Our target is profilin.

Target sequence: MSGWDAWNAHVLAIKDIQGGGIFTLEGATCAQSGLTVTAPEIKAIVSGLSGAGMSSLTIGGKKFMLLRTDGDSLQARAGPAPACVFKTKTLLLVAVGKDGATAEVLSVGLGKVAEMLTQQNL

Starting binder sequence: SNEKERYALIAAAIESFSKKEAFKFLKKLFKNGVISKKQFRMFEKIVKTKDTPEGQKLIKKLINQ

Computed backbone of the complex, before any changes:
């Protein structure tokens, strides 16, 4: 198990999560499980967070409608399934909840992992 | 302790990435002050030799320290 898999275990521990991953801002995968996110998908999300006028995003080939963003994070939904993204200086964290998962629980949990990585200067 | 873990994470990334993607990640780390110029030069050398038995041994040593 790589050190990145251990970090992604924190993401995967979020209640009712379907899958999660940690990526570089250029789209390389540090770790992911329960998802099949691609480099183009990551690059599009990073661009959209930088104010490129994003209304939807694709995660693992599935379209999510953007609900809100503050430039470093976003919340989105594909029907009953919430998704959340956090961006650090060097990384992008992605989480998708199971159908009916609580969006706030997902975003609070992912935000805690992003903060832990930021404290590592990442 | 944080520096040790950070080195292990960077080495794990270098191990799994292509040379091109590893260089991109190192440049981002350096630009954002995550690693020093000396550390960047060290990891750059490791990336250049990652596909050799010697490079792989060094990468695994950094991961498992």

Every structure here is computed, and the effect of each mutation is inferred from how a prediction rates the interface, so nothing has been measured.

## Step 1: E5S

We begin in the binder's first helix, where Glu5 hydrogen-bonds to the target's Trp7 and Gln120 and rests against Trp7. In the E5S variant, predicted recognition of the target is poorer. Serine only grazes Gln120, and the binder's Asn2 loses its own hydrogen bond there. The side chain is probably too short, so we keep glutamate.

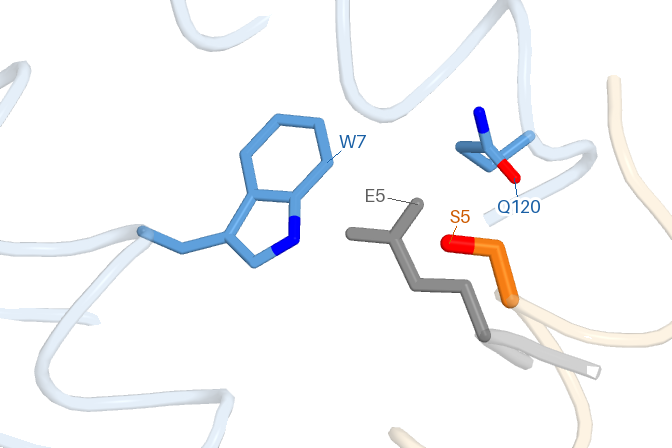
E5S beside the target's Trp7 and Gln120, with the old side chain in gray, the new one in orange and target residues in blue. The close-ups each come from a single predicted structure, whose polar contacts are dashed; a bond that most other predictions lack is treated as absent in the text.

## Step 2: N32K

In the second helix, Asn32 lies against the target's Lys89. The N32K variant is predicted to perform better than the running best. Lysine reaches Thr90 as well as Lys89, and further contacts appear, including binder Glu21 on target Ala28. Lysine's long hydrocarbon stem can probably lie along this loop while its charge stays clear. We carry N32K forward.

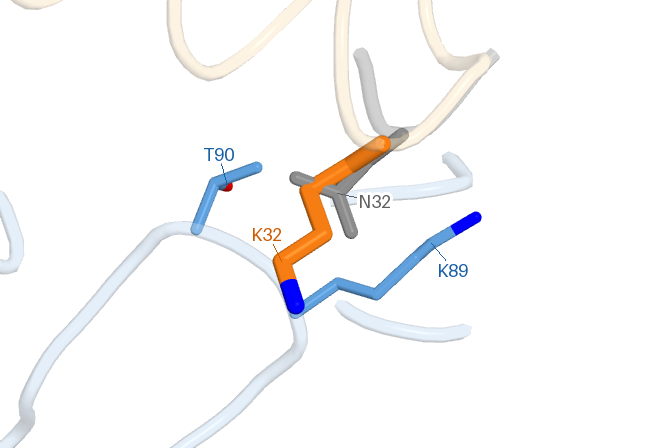
N32K with the target's Lys89 and Thr90.

## Step 3: A13F and E21R

Ala13, in the first helix, just brushes the target's Trp4, while Glu21, in the second, rests on Ala28. For A13F with E21R, the prediction is a large setback. No reliable pose emerges. Either a crowding ring or a reversed charge could be responsible.

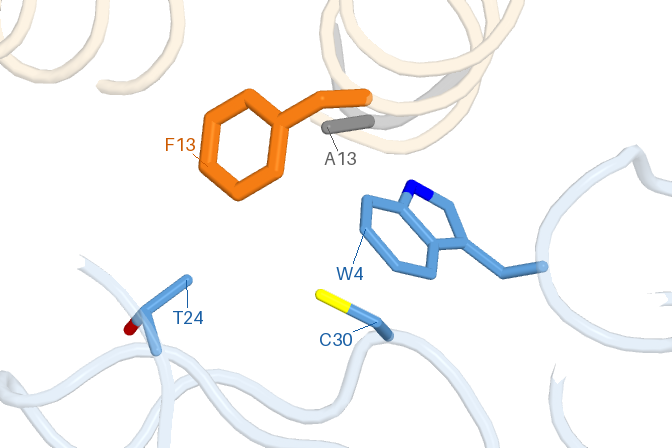
A13F with the target's Trp4, Thr24 and Cys30.

## Step 4: A13N

Now take that same alanine beside Trp4 on its own. In the A13N variant, predicted recognition is far poorer. Asparagine packs and hydrogen-bonds with Trp4, but the binder's Phe17, Glu21 and Phe25 lose hold of Cys30, Ala28 and Leu91, respectively. Notice the trade: making room for one side chain seems to dislodge the neighboring patch.

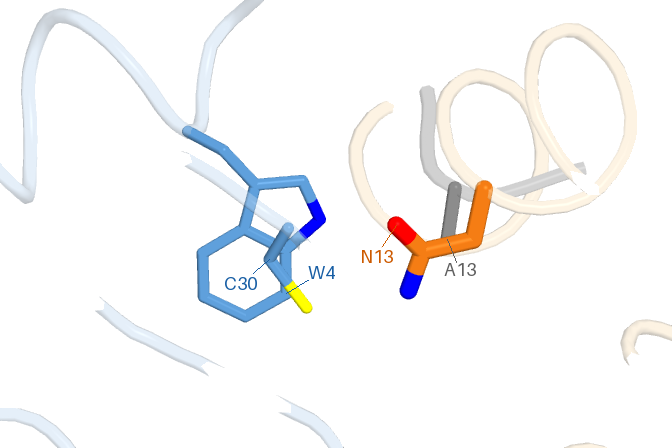
A13N with the target's Trp4 and Cys30.

## Step 5: N2T and L9Y

Back along the first helix, Asn2 touches the target's Gln120 and hydrogen-bonds to the backbone of Gln119. Leu9 nestles against Gly3, Trp4 and Trp7, with a backbone hydrogen bond to Trp4. The N2T and L9Y variant is predicted to perform far worse than the running best. Its placement is uncertain. Tyrosine may overfill leucine's space, though threonine could share the blame.

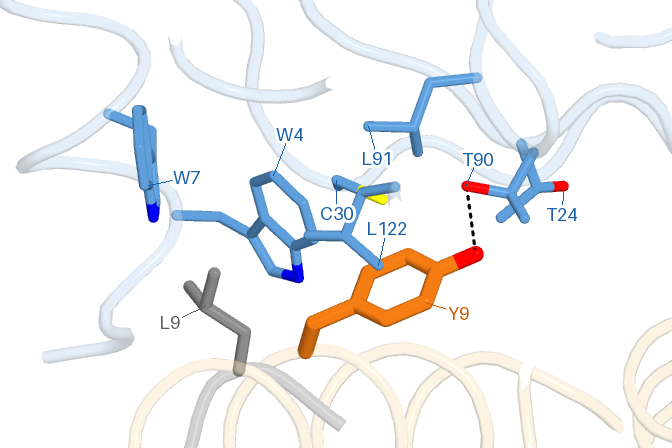
L9Y with the target's Trp4, Trp7, Thr24, Cys30, Thr90, Leu91 and Leu122.

## Step 6: A12F

Ala12, also in the first helix, lightly touches the target's Ser2 and Trp4. For A12F, the computed result is a large setback. The ring settles on Ser2 and Gly3, and binder Lys28 picks up Thr90. These added contacts don't explain the drop.

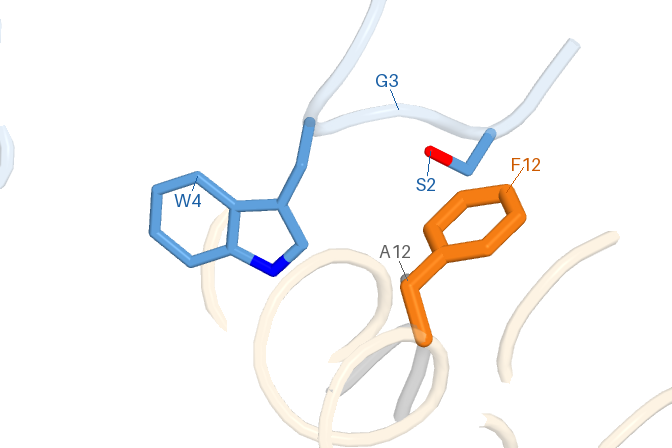
A12F with the target's Ser2, Gly3 and Trp4.

## Step 7: E5R and L9F

Here we change Glu5, hydrogen-bonded to the target's Gln120, together with Leu9, tucked against Gly3 and the tryptophans. With E5R and L9F, predicted recognition is far poorer, and the model finds no convincing pose. Again an aromatic ring may fit badly at position 9, but arginine also replaces a hydrogen-bond acceptor with a donor. We cannot separate the effects.

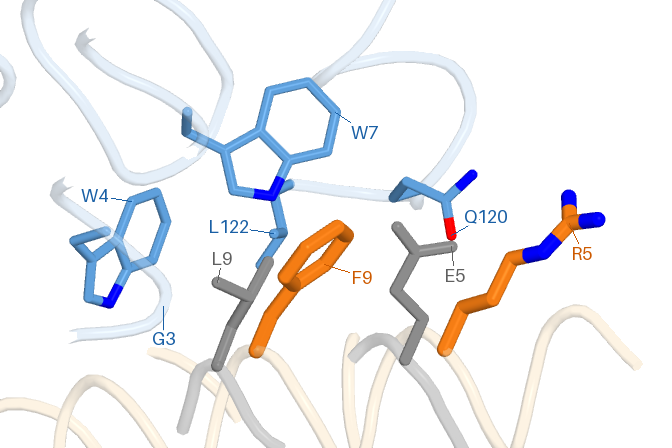
L9F and E5R with the target's Gly3, Trp4, Trp7, Gln120 and Leu122.

## Step 8: A13Y and F25Y

Ala13 skims the target's Trp4, and Phe25, in the second helix, lies on Thr24 and Leu91. The A13Y and F25Y variant is expected to perform far worse than the running best. There is no trustworthy pose to inspect. Bulk at position 13 is a plausible cause, as is burying a hydroxyl near Leu91.

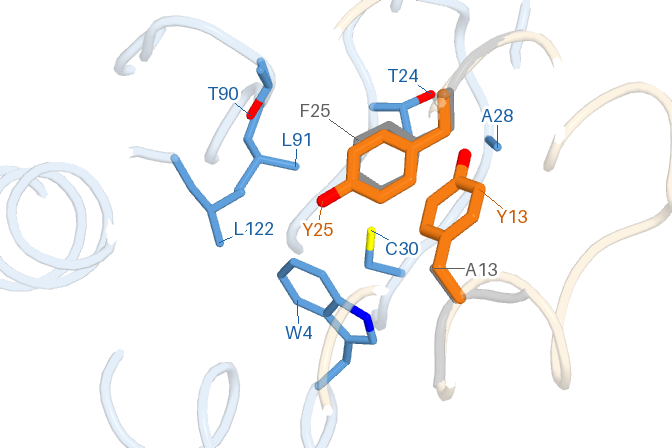
F25Y and A13Y, laid onto the earlier design's pose, with the target's Trp4, Thr24, Ala28, Cys30, Thr90, Leu91 and Leu122.

## Step 9: E21I and K28E

On the second helix, Glu21 rests on the target's Ala28, and Lys28 forms a salt bridge with Glu26. For E21I with K28E, the prediction is a setback. Isoleucine hardly reaches Ala28, and the new glutamate only grazes Leu25 and Lys89. Binder Lys32 gains a hydrogen bond to the Lys89 backbone, but Glu5 loses its bond to Gln120. Repulsion from Glu26 may contribute, alongside the thinner packing at position 21.

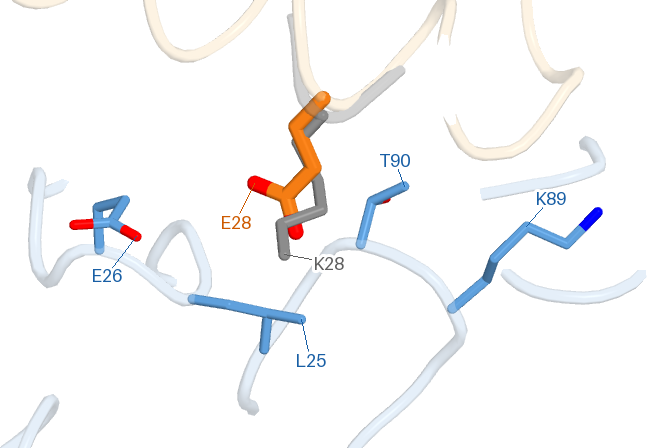
K28E with the target's Leu25, Glu26, Lys89 and Thr90.

## Step 10: K28A and L29K

Next we change Lys28, the partner of target Glu26, and its neighbor Leu29, which sits on Thr90. With K28A and L29K, predicted recognition is far poorer. The binder adopts a different pose, with its Ala28 on Asn121 and Lys29 hydrogen-bonding to Gln120. Giving up both a polar partner and a hydrophobic contact probably undermines the original placement.

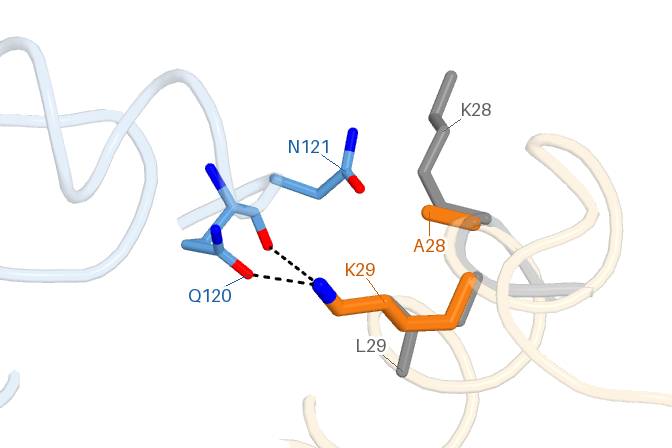
L29K and K28A with the target's Gln120 and Asn121, the old binder laid onto the new pose.

## Step 11: K28T and K31R

We stay with Lys28 and its salt bridge to Glu26, and also change Lys31, farther along the helix, which has no lasting target contact. The K28T and K31R variant is predicted to perform better than the running best. Threonine hydrogen-bonds to Glu26 and packs against Thr90, while Arg31 stays unengaged. So the salt bridge appears dispensable, perhaps because a compact hydrogen-bond donor can serve instead. Neither mutation is tested alone, and we carry both forward.

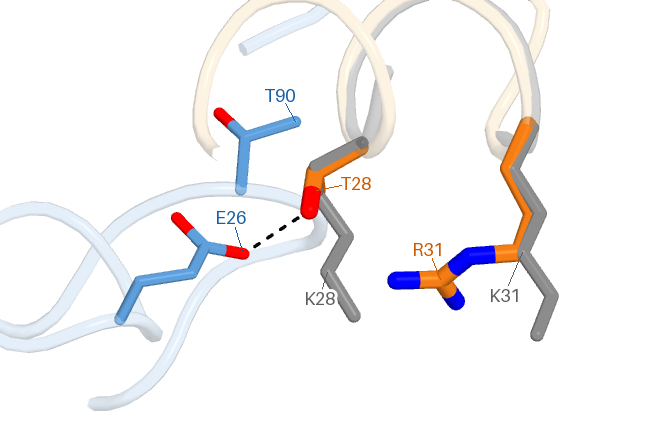
K28T and K31R with the target's Glu26 and Thr90.

## Step 12: K45R

Lys45, in the third helix, makes no sustained contact with the target. For K45R, the prediction is a neutral change. Arginine likewise stays away and preserves the charge, which probably explains the result. We keep lysine.

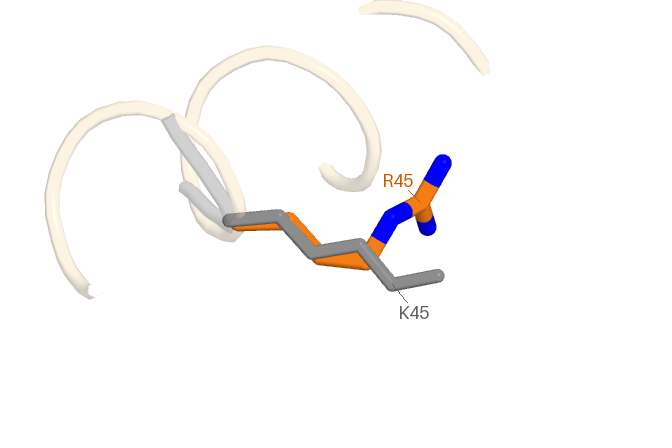
K45R, with no target residue close enough to draw.

## Step 13: T49I

Thr49 shares that helix and also lies off the interface. In the T49I variant, predicted recognition is intact. Isoleucine finds no partner either, so its extra hydrophobicity presumably has nothing to offer. Threonine stays.

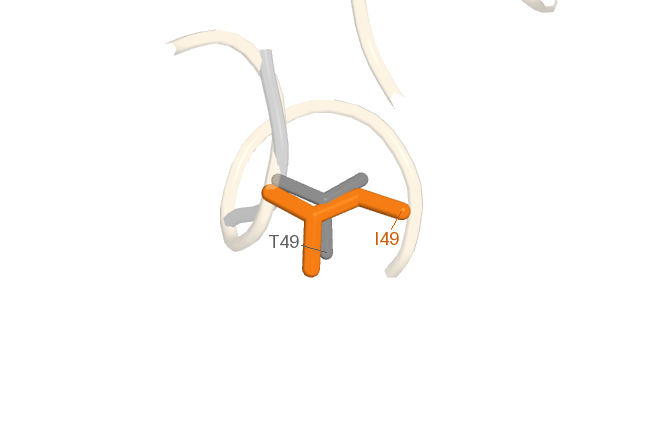
T49I, with no target residue near enough to show.

## Step 14: A13M

We return to Ala13 at the edge of the target's Trp4. The A13M variant is predicted to perform far worse than the running best. Methionine packs on Trp4 and Cys30, but the binder's Phe17, Glu21 and Lys24 come away from Thr29, Ala28 and Glu26, respectively. As with asparagine, the longer side chain seems to act as a wedge, even though this one is flexible and nonpolar.

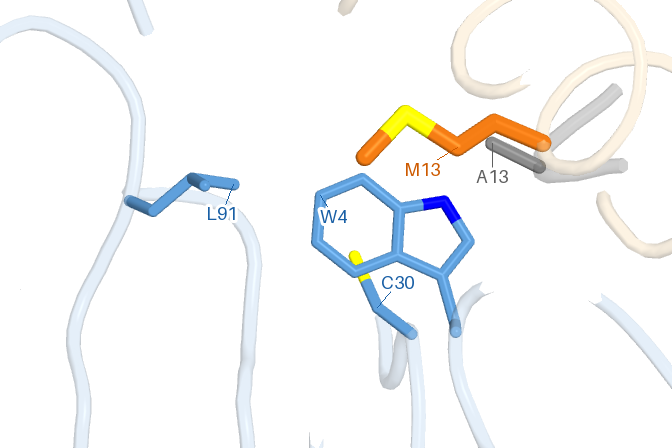
A13M with the target's Trp4, Cys30 and Leu91.

## Step 15: A13G and F25K

This step changes Ala13, beside the target's Trp4, and Phe25, on Thr24 and Leu91. For A13G with F25K, the computed result is a large setback. No dependable pose remains. Glycine may loosen the helix, and lysine puts a charge where a hydrophobic ring sat. Either could be enough.

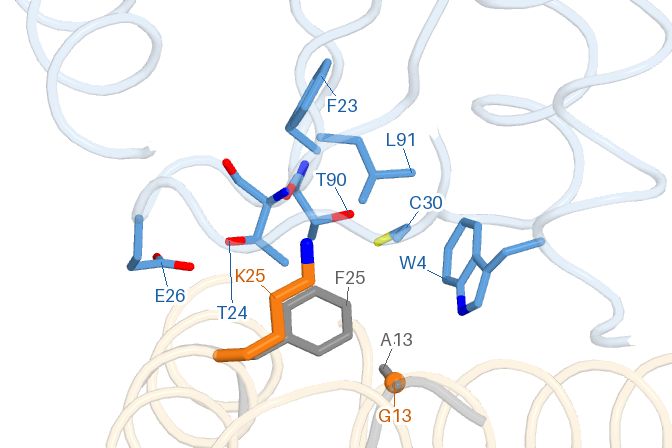
F25K and A13G, laid onto the earlier design's pose, with the target's Trp4, Phe23, Thr24, Glu26, Cys30, Thr90 and Leu91.

## Step 16: Y7E and Q56K

Neither Tyr7, in the first helix, nor Gln56, in the fourth, keeps steady contact with the target. With Y7E and Q56K, predicted recognition is better. The new residues make no steady contact either, so the interface offers no explanation, though an effect on the binder's own fold is possible. Both join the running best.

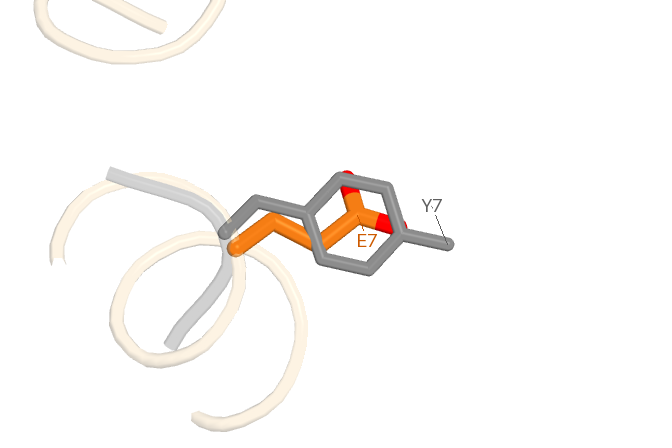
Y7E, with no target residue close enough to draw.

## Step 17: F17M

Phe17, in the loop after the first helix, spreads over the target's Thr24, Ala28, Thr29 and Cys30. The F17M variant is predicted to perform worse than the running best. Methionine retains only Ala28. Binder Ala13 settles onto Trp4, but Asn2 slips off Gln120 and Thr28 off Thr90. A broad, flat ring probably covers this patch better than a slender chain, so phenylalanine stays.

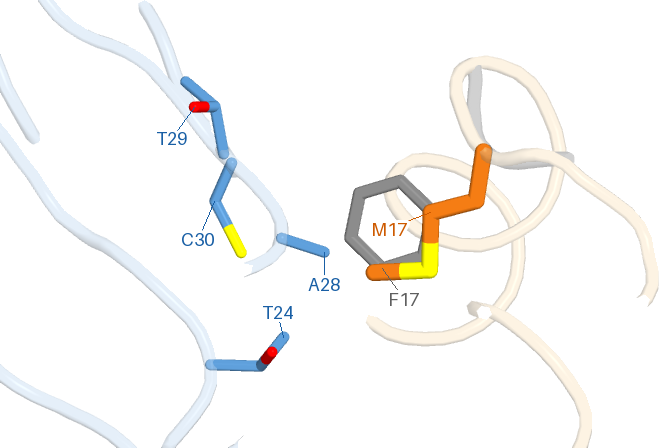
F17M with the target's Thr24, Ala28, Thr29 and Cys30.

## What profilin wants from a binder

The overall best design comes from step 16 and carries Y7E, K28T, K31R, N32K and Q56K. It is predicted to be far better than the start, with a confidently modelled interface.

Final binder sequence: SNEKEREALIAAAIESFSKKEAFKFLKTLFRKGVISKKQFRMFEKIVKTKDTPEGKKLIKKLINQ

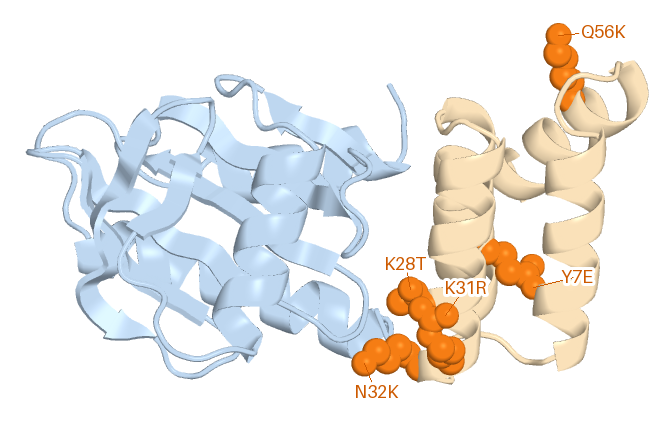
The final complex, with the target in pale blue, the binder in pale orange and the side chains that differ from the start as orange spheres.

So what do the predictions favor? On the binder's first helix, they favor leucine at position 9 against the target's Trp4 and Trp7, and glutamate at 5 reaching Trp7 and Gln120, with Asn2 and Arg6 also holding Gln120. In the middle, they favor phenylalanine at 17, covering Thr24 and Ala28 through Cys30. On the second helix, they favor a hydrogen-bond donor such as threonine at 28 facing Glu26, hydrophobic Phe25 and Leu29 on Leu91 and Thr90, and a long lysine at 32 along Lys89 and Thr90. The case for positions 9, 25, 28 and 29 rests on paired mutations, so it is less certain.

The predictions argue against enlarging the alanines at 12 and 13 or shortening Glu5 and, more tentatively, against aromatic rings at 9, polar groups at 25 and a negative charge facing Glu26. Above all, they suggest judging a new contact by what happens to the rest of the interface.